The surface covered by this binder was a patch of the fluoride-specific ion channel FluC from Cyanophyceae, formed by two helical stretches and the loops that follow them. The binder was a 71-residue minibinder.

Target sequence: MLDLGMRGAIAISLGAVFGALSRYFVTLLFNLLFTTTFPLGTFVINLTGCIGIGFVTTLLGAQLTSLSPDVKLLLVTGFMGSYTTFSTYGLETFALLQSAQTGRAIAYWLGSAVAALPCVYLGVSLARWGQSL

Starting binder sequence: LELFKRLLRRQIRKFRRAIRKLRRKLREVRRRGGPNAPEEAHAITVEIQMYQPRLMFLEEVEAVVDAQEAA

In silico complex, binder last:
Amino acid sequence: MLDLGMRGAIAISLGAVFGALSRYFVTLLFNLLFTTTFPLGTFVINLTGCIGIGFVTTLLGAQLTSLSPDVKLLLVTGFMGSYTTFSTYGLETFALLQSAQTGRAIAYWLGSAVAALPCVYLGVSLARWGQSL
Amino acid sequence: LELFKRLLRRQIRKFRRAIRKLRRKLREVRRRGGPNAPEEAHAITVEIQMYQPRLMFLEEVEAVVDAQEAA
């Protein structure tokens, strides 16, 4: 018999499986389309994650009384935890510097950071627009 | 499915060519020498290491696709 703590662990695990699979698919897509050392896959993954977290947290804030805590664990802790990556972003920036691609390193490093907030704002805005329908 | 396989194999060849070009450049830098050769060789080596995991990833996908056709 599952208790509430076990349900939380199952919810996180299911979210993490789909988050990791989504990241895998996006990485595959970018490797099929581009032959480049610039980390387009991680860039898109992290920025779409920013849109996603803005969207999900806005919906969950509006839906708290109608949704179980398990849904928050699945979507935020599980899915977003395995989908986006800060450590890979850091490592890829370092690799660009070490390969003497300093211009690309600065663009990726600062470009990702600057774009993150507008992407979160977009996700929030989409959730609010969807709630007004 | 056949289009996916063609794109996959095309990309694998593109990554292999990129790595071969860099390996030739690395050999040239090492043969030429000079005061900047160690730094230049290191940068090329890191660039190869940036391509290598992407190539290995695509080769693993190709192996899965080829195994499914054999079954």

The binder's first helix lay against target Leu32 and Thr35. Its second ran from target Ala95 and Ser99, past Thr37 and Asn31, to Tyr24. All structures and outcomes were computed by prediction, and nothing was measured in a laboratory. Every mutation was in the binder, and each variant was compared with the template, the best design up to that point.

The interface after H42S/M50N/L58Q was predicted to be far less stable, and no reliable pose emerged. Binder Met50 had rested on target Thr37, Ala95 and Leu96, and Leu58 on Asn31, while His42 only grazed Gln98. Losing hydrophobic bulk may have been costly, but the mutations could not be separated.

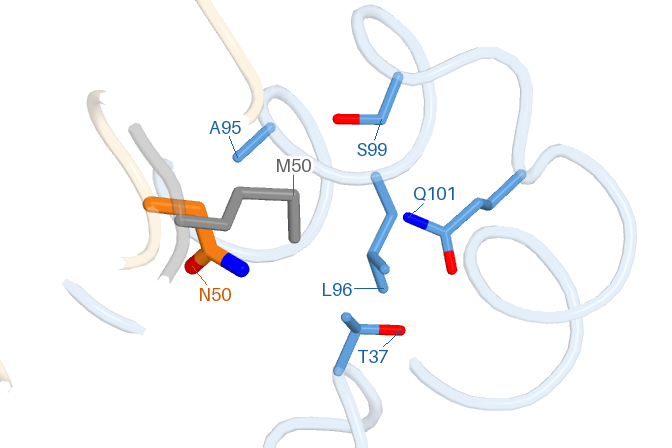
M50N near target Thr37, Ala95 and Leu96, with the old side chain gray, the new one orange and target residues blue. The close-ups each come from a single predicted structure, whose polar contacts are dashed; only those that persist from model to model count as bonds in the text.

E47N/Y51I/L58M weakened predicted binding. Binder Tyr51 had spanned target Thr35, Thr36 and Thr37, whereas the smaller isoleucine reached only Thr37. Asn47 remained peripheral, and Met58 added contact with target Leu32. Thinner coverage of the threonine loop possibly outweighed that gain.

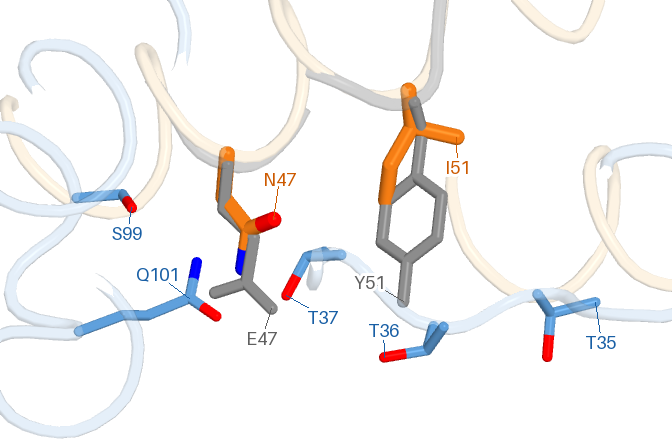
Y51I and E47N beside target Thr35, Thr36, Thr37 and Ser99.

Modelled binding after K14R remained comparable. Arginine leaned on target Thr35 as lysine had, consistent with an exchange between long, positively charged side chains. The template stayed unchanged.

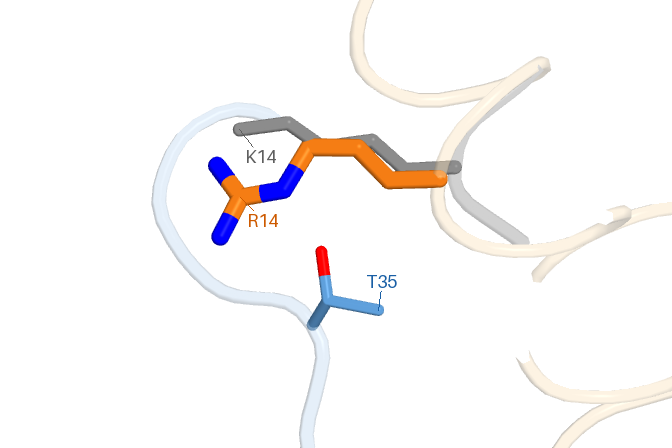
K14R beside target Thr35.

For E47D, the computation gave much weaker binding and no dependable pose. Binder Glu47 had only brushed target Thr37, Ser99 and Gln101, so contacts did not explain the loss. Aspartate keeps the charge, but is shorter and generally less suited to helices.

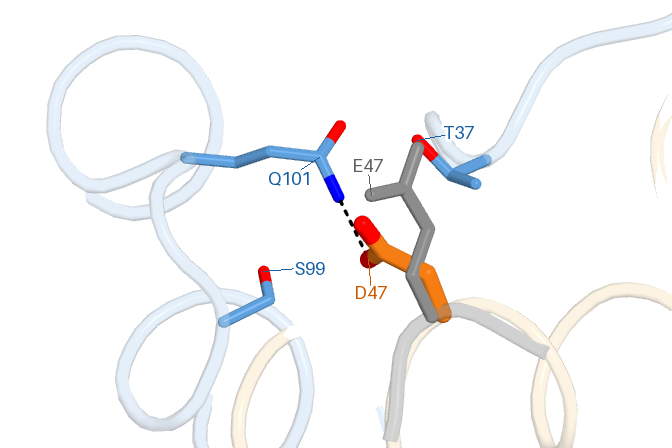
E47D near target Thr37, Ser99 and Gln101.

For L8F/F15E/R54I, the predicted verdict was strongly unfavorable, and the binder could not be placed with confidence. Its Leu8 had contacted target Leu32, Phe15 had covered Thr35, and Arg54 had hydrogen-bonded to the backbone of Thr36 and Thr37. Isoleucine's side chain cannot make such bonds, although any of the mutations might have contributed.

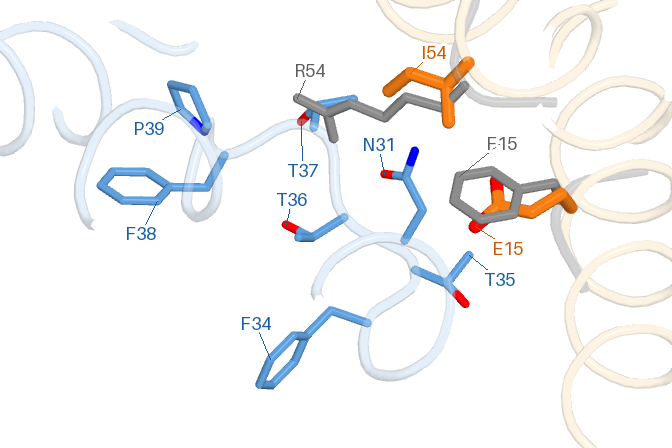
R54I and F15E laid onto the template's pose, near target Asn31 and Thr35 to Thr37.

The model said K14Y/E47N/Y51G greatly weakened the interface, leaving the pose uncertain. Binder Lys14 and Tyr51 had both touched the target's threonine loop, with Glu47 at its edge. Glycine removed the Tyr51 ring and tends to loosen helices, a plausible but untested cause.

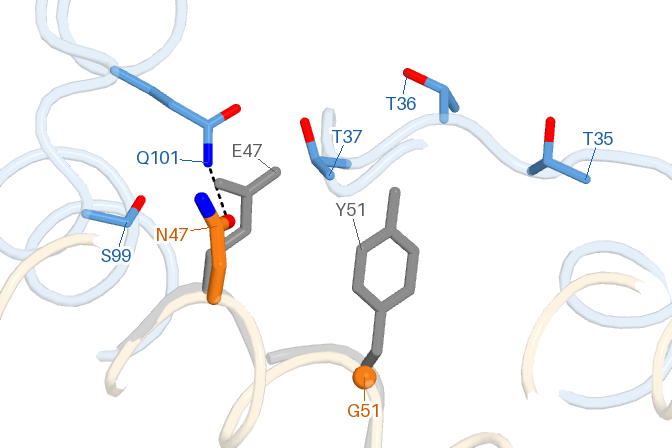
E47N and Y51G near target Thr35, Thr36, Thr37 and Ser99.

The interface after R54L was expected to be much less stable, and no convincing pose remained. Binder Arg54 had lain against target Asn31 while bonding to the loop backbone. This single mutation suggested that a purely hydrophobic side chain suited those polar surroundings poorly.

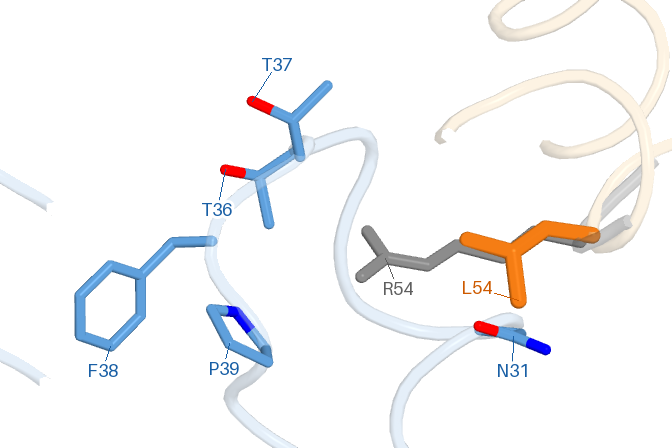
R54L laid onto the template's pose, near target Asn31, Thr36 and Thr37.

V46I had no appreciable effect on predicted binding. Like valine, the slightly larger isoleucine sat against target Ala95, Gln98 and Ser99. The site apparently had room for an extra carbon without rewarding it, and Val46 stayed.

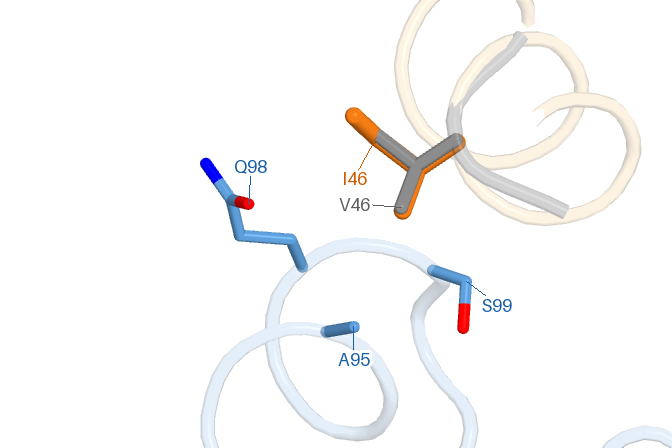
V46I against target Ala95, Gln98 and Ser99.

Computed binding after L8F/E47D/V61M deteriorated, with no trustworthy pose. Binder Leu8 had rested on target Leu32, while Val61 hardly reached Tyr24 and Leu28. E47D, damaging alone, was a likely contributor, though the contacts did not explain why the loss was smaller here.

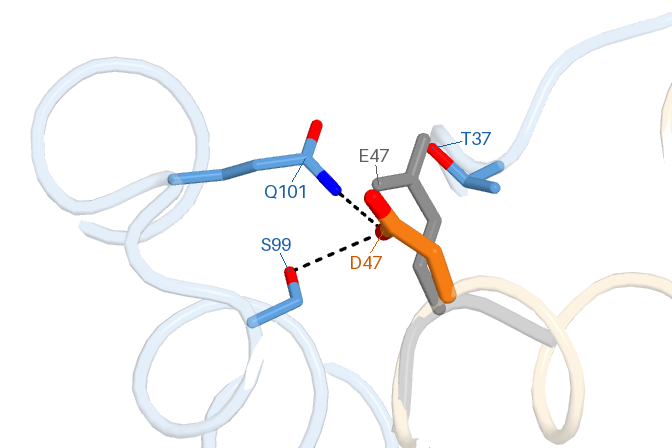
E47D near target Thr37, Ser99 and Gln101.

For R54N, the computation gave essentially unaltered binding. Asparagine kept contact with target Asn31 but gave up arginine's backbone hydrogen bonds and its contact with Thr37. Those bonds and the positive charge therefore seemed dispensable. Set beside R54L, this suggested that polarity mattered more. The template kept Arg54.

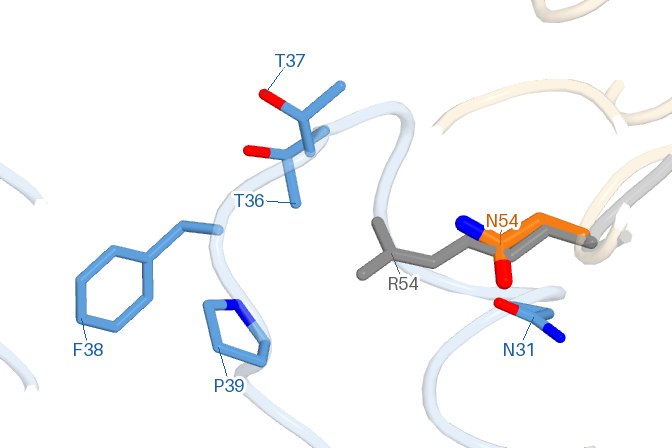
R54N near target Asn31, Thr36 and Thr37.

For L8I, the predicted verdict was neutral. Isoleucine met target Leu32 as leucine had, so this hydrophobic contact seemed tolerant of different branching. The mutation was not retained.

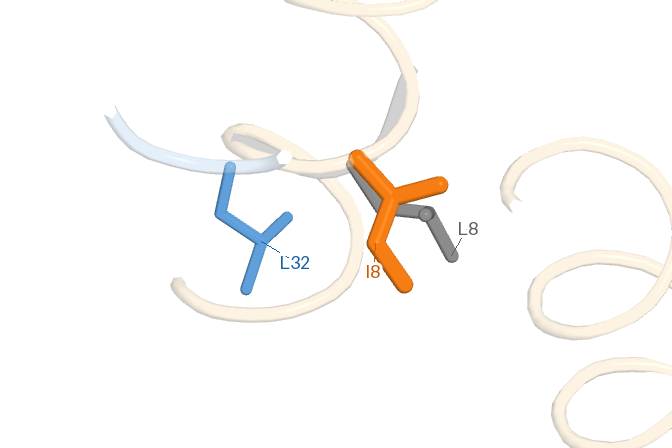
L8I against target Leu32.

The model said M50Y/Y51L/R54Q sharply weakened the interface, and it found no credible pose. Binder Met50, Tyr51 and Arg54 had all converged on target Thr37. Glutamine preserved polarity at position 54, but a rigid ring at 50 or reduced coverage at 51 might have spoiled the fit.

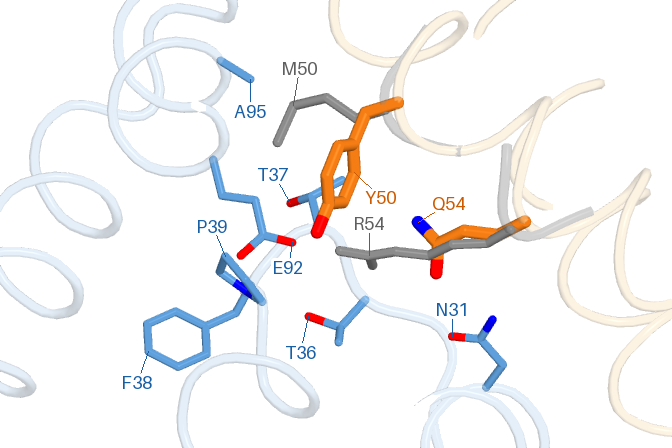
M50Y and R54Q near target Asn31, Thr37, Glu92 and Ala95.

The interface after A43Y/V46Q/R54L was predicted to be far less stable, with its arrangement unresolved. Binder Ala43 and Val46, both small and nonpolar, had sat against target Ser99. Larger replacements might have crowded it, but R54L alone had already produced a large loss.

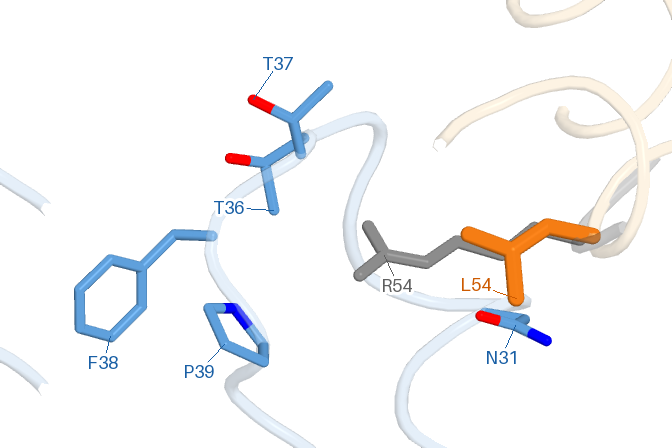
R54L laid onto the template's pose, near target Asn31, Thr36 and Thr37.

L8T/Q11L/A43G severely weakened modelled binding, and no firm pose was obtained. Binder Gln11 had hydrogen-bonded to target Thr35 and the backbone of Asn31 and Phe34, which leucine's side chain cannot do. Threonine and glycine also offered less surface to target Leu32 and Ser99, so the cause stayed open.

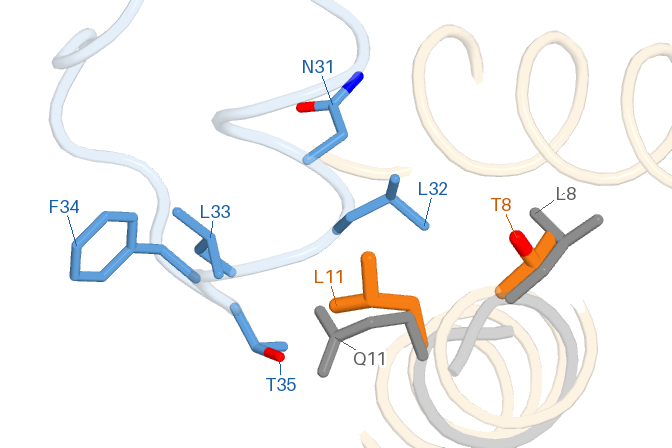
Q11L and L8T laid onto the template's pose, near target Asn31 to Thr35.

Predicted binding after L7Q/V46L/M50E deteriorated despite new hydrogen bonds. Binder Gln7 bonded to the backbone of target Leu32, and Glu50 to Ser99 and Gln101. However, Glu50 lost methionine's contacts with Thr37 and Leu96, and Leu46 no longer reached Ala95. The polar gains perhaps failed to repay the lost packing.

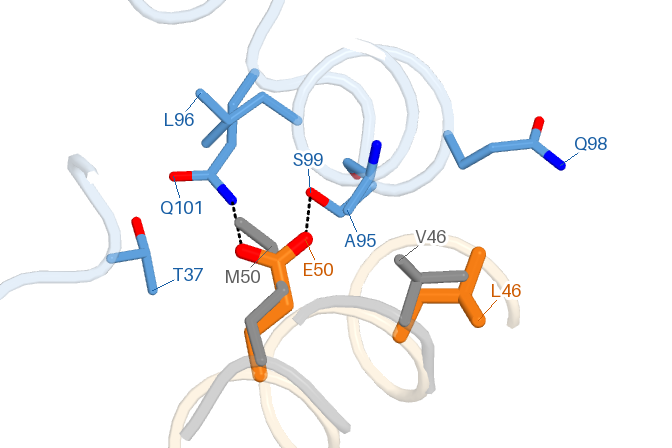
M50E and V46L near target Ala95, Leu96, Ser99 and Gln101.

For Q11M/V46S/M50E, the computation gave far weaker binding and no reliable placement. The variant removed binder Gln11's hydrogen bonding to the target loop and made positions 46 and 50 polar beside target Ala95. Either change could have contributed.

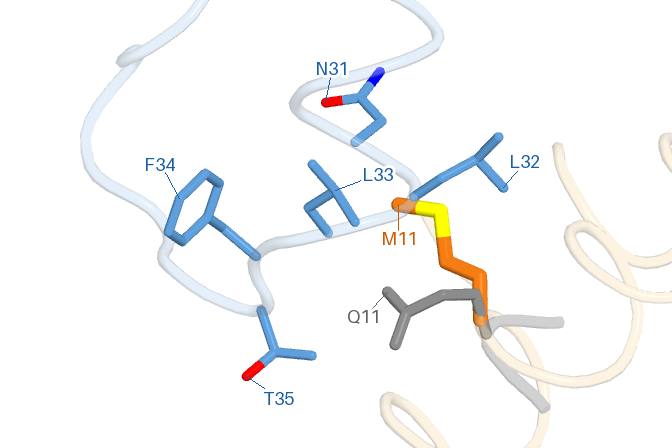
Q11M near target Asn31, Leu32, Phe34 and Thr35.

For F57H, the predicted verdict was strongly favorable. Binder Phe57 had lain against target Tyr24, Thr27 and Leu28. Histidine gave up Thr27, kept the others and hydrogen-bonded to Tyr24, suggesting that a polar ring suited the tyrosine better. Elsewhere, binder Arg54 gained bonds to target Asn31 and the Phe34 backbone, while Gln11 lost its bond to Thr35 and Tyr51 withdrew from Thr35 and Thr36. This variant became the template.

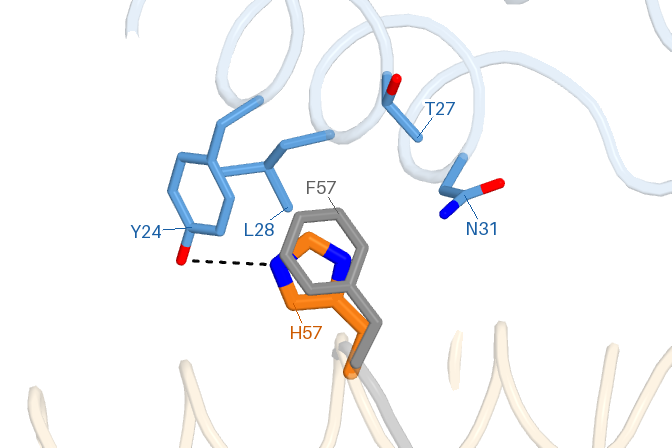
F57H beside target Tyr24, Thr27 and Leu28.

The model said Q11A/K14R/A43P strengthened the interface of the His57 template. Binder Ala11 surrendered glutamine's backbone bonds but still touched target Leu32. Arg14 now hydrogen-bonded to Thr35 and the Leu32 backbone, and Pro43 reached Ala100 as well as Ser99. Binder Tyr51 regained target Thr35, although Val46 lost Ala95 and His57 lost Leu28. Since K14R alone had been neutral in the earlier template, the smaller alanine may have made room for arginine, but no mutation could be credited individually. All were kept.

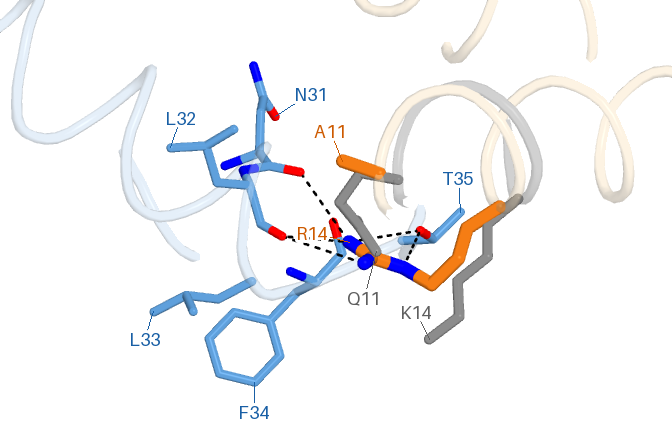
Q11A and K14R near target Asn31, Leu32, Phe34 and Thr35.

The best design overall thus carried Q11A/K14R/A43P/F57H. Its interface was predicted with confidence, and its computed binding far surpassed that of the starting design.

Final binder sequence: LELFKRLLRRAIRRFRRAIRKLRRKLREVRRRGGPNAPEEAHPITVEIQMYQPRLMHLEEVEAVVDAQEAA

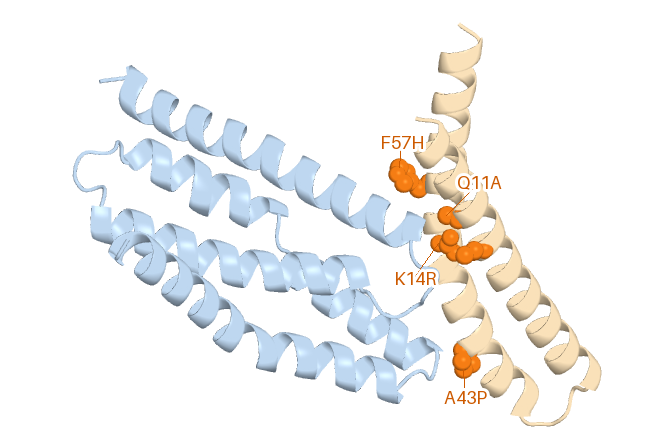
The final complex, with the target pale blue, the binder pale orange and side chains that differ from the start as orange spheres.

For this target, the predictions favored hydrophobic packing combined with well-placed polar groups. The clearest gain came from binder His57, a ring able to hydrogen-bond to target Tyr24. Binder position 54, facing target Asn31, accepted polar arginine or asparagine. Target Leu32 was covered by binder Phe4, Leu8 and Ala11, and the threonine loop by Arg14, Phe15 and Tyr51. Binder Met50 supplied a flexible nonpolar contact with target Ala95 and Leu96, while compact Pro43 and Val46 met Ser99. Isoleucine was tolerated at 8 and 46, and Ala11, Arg14 and Pro43 were favored as a set.

The predictions argued most directly against leucine at binder position 54 and aspartate at 47. With less certainty, because those mutations came in combinations, they also disfavored shrinking Tyr51 or replacing Met50 with a polar residue.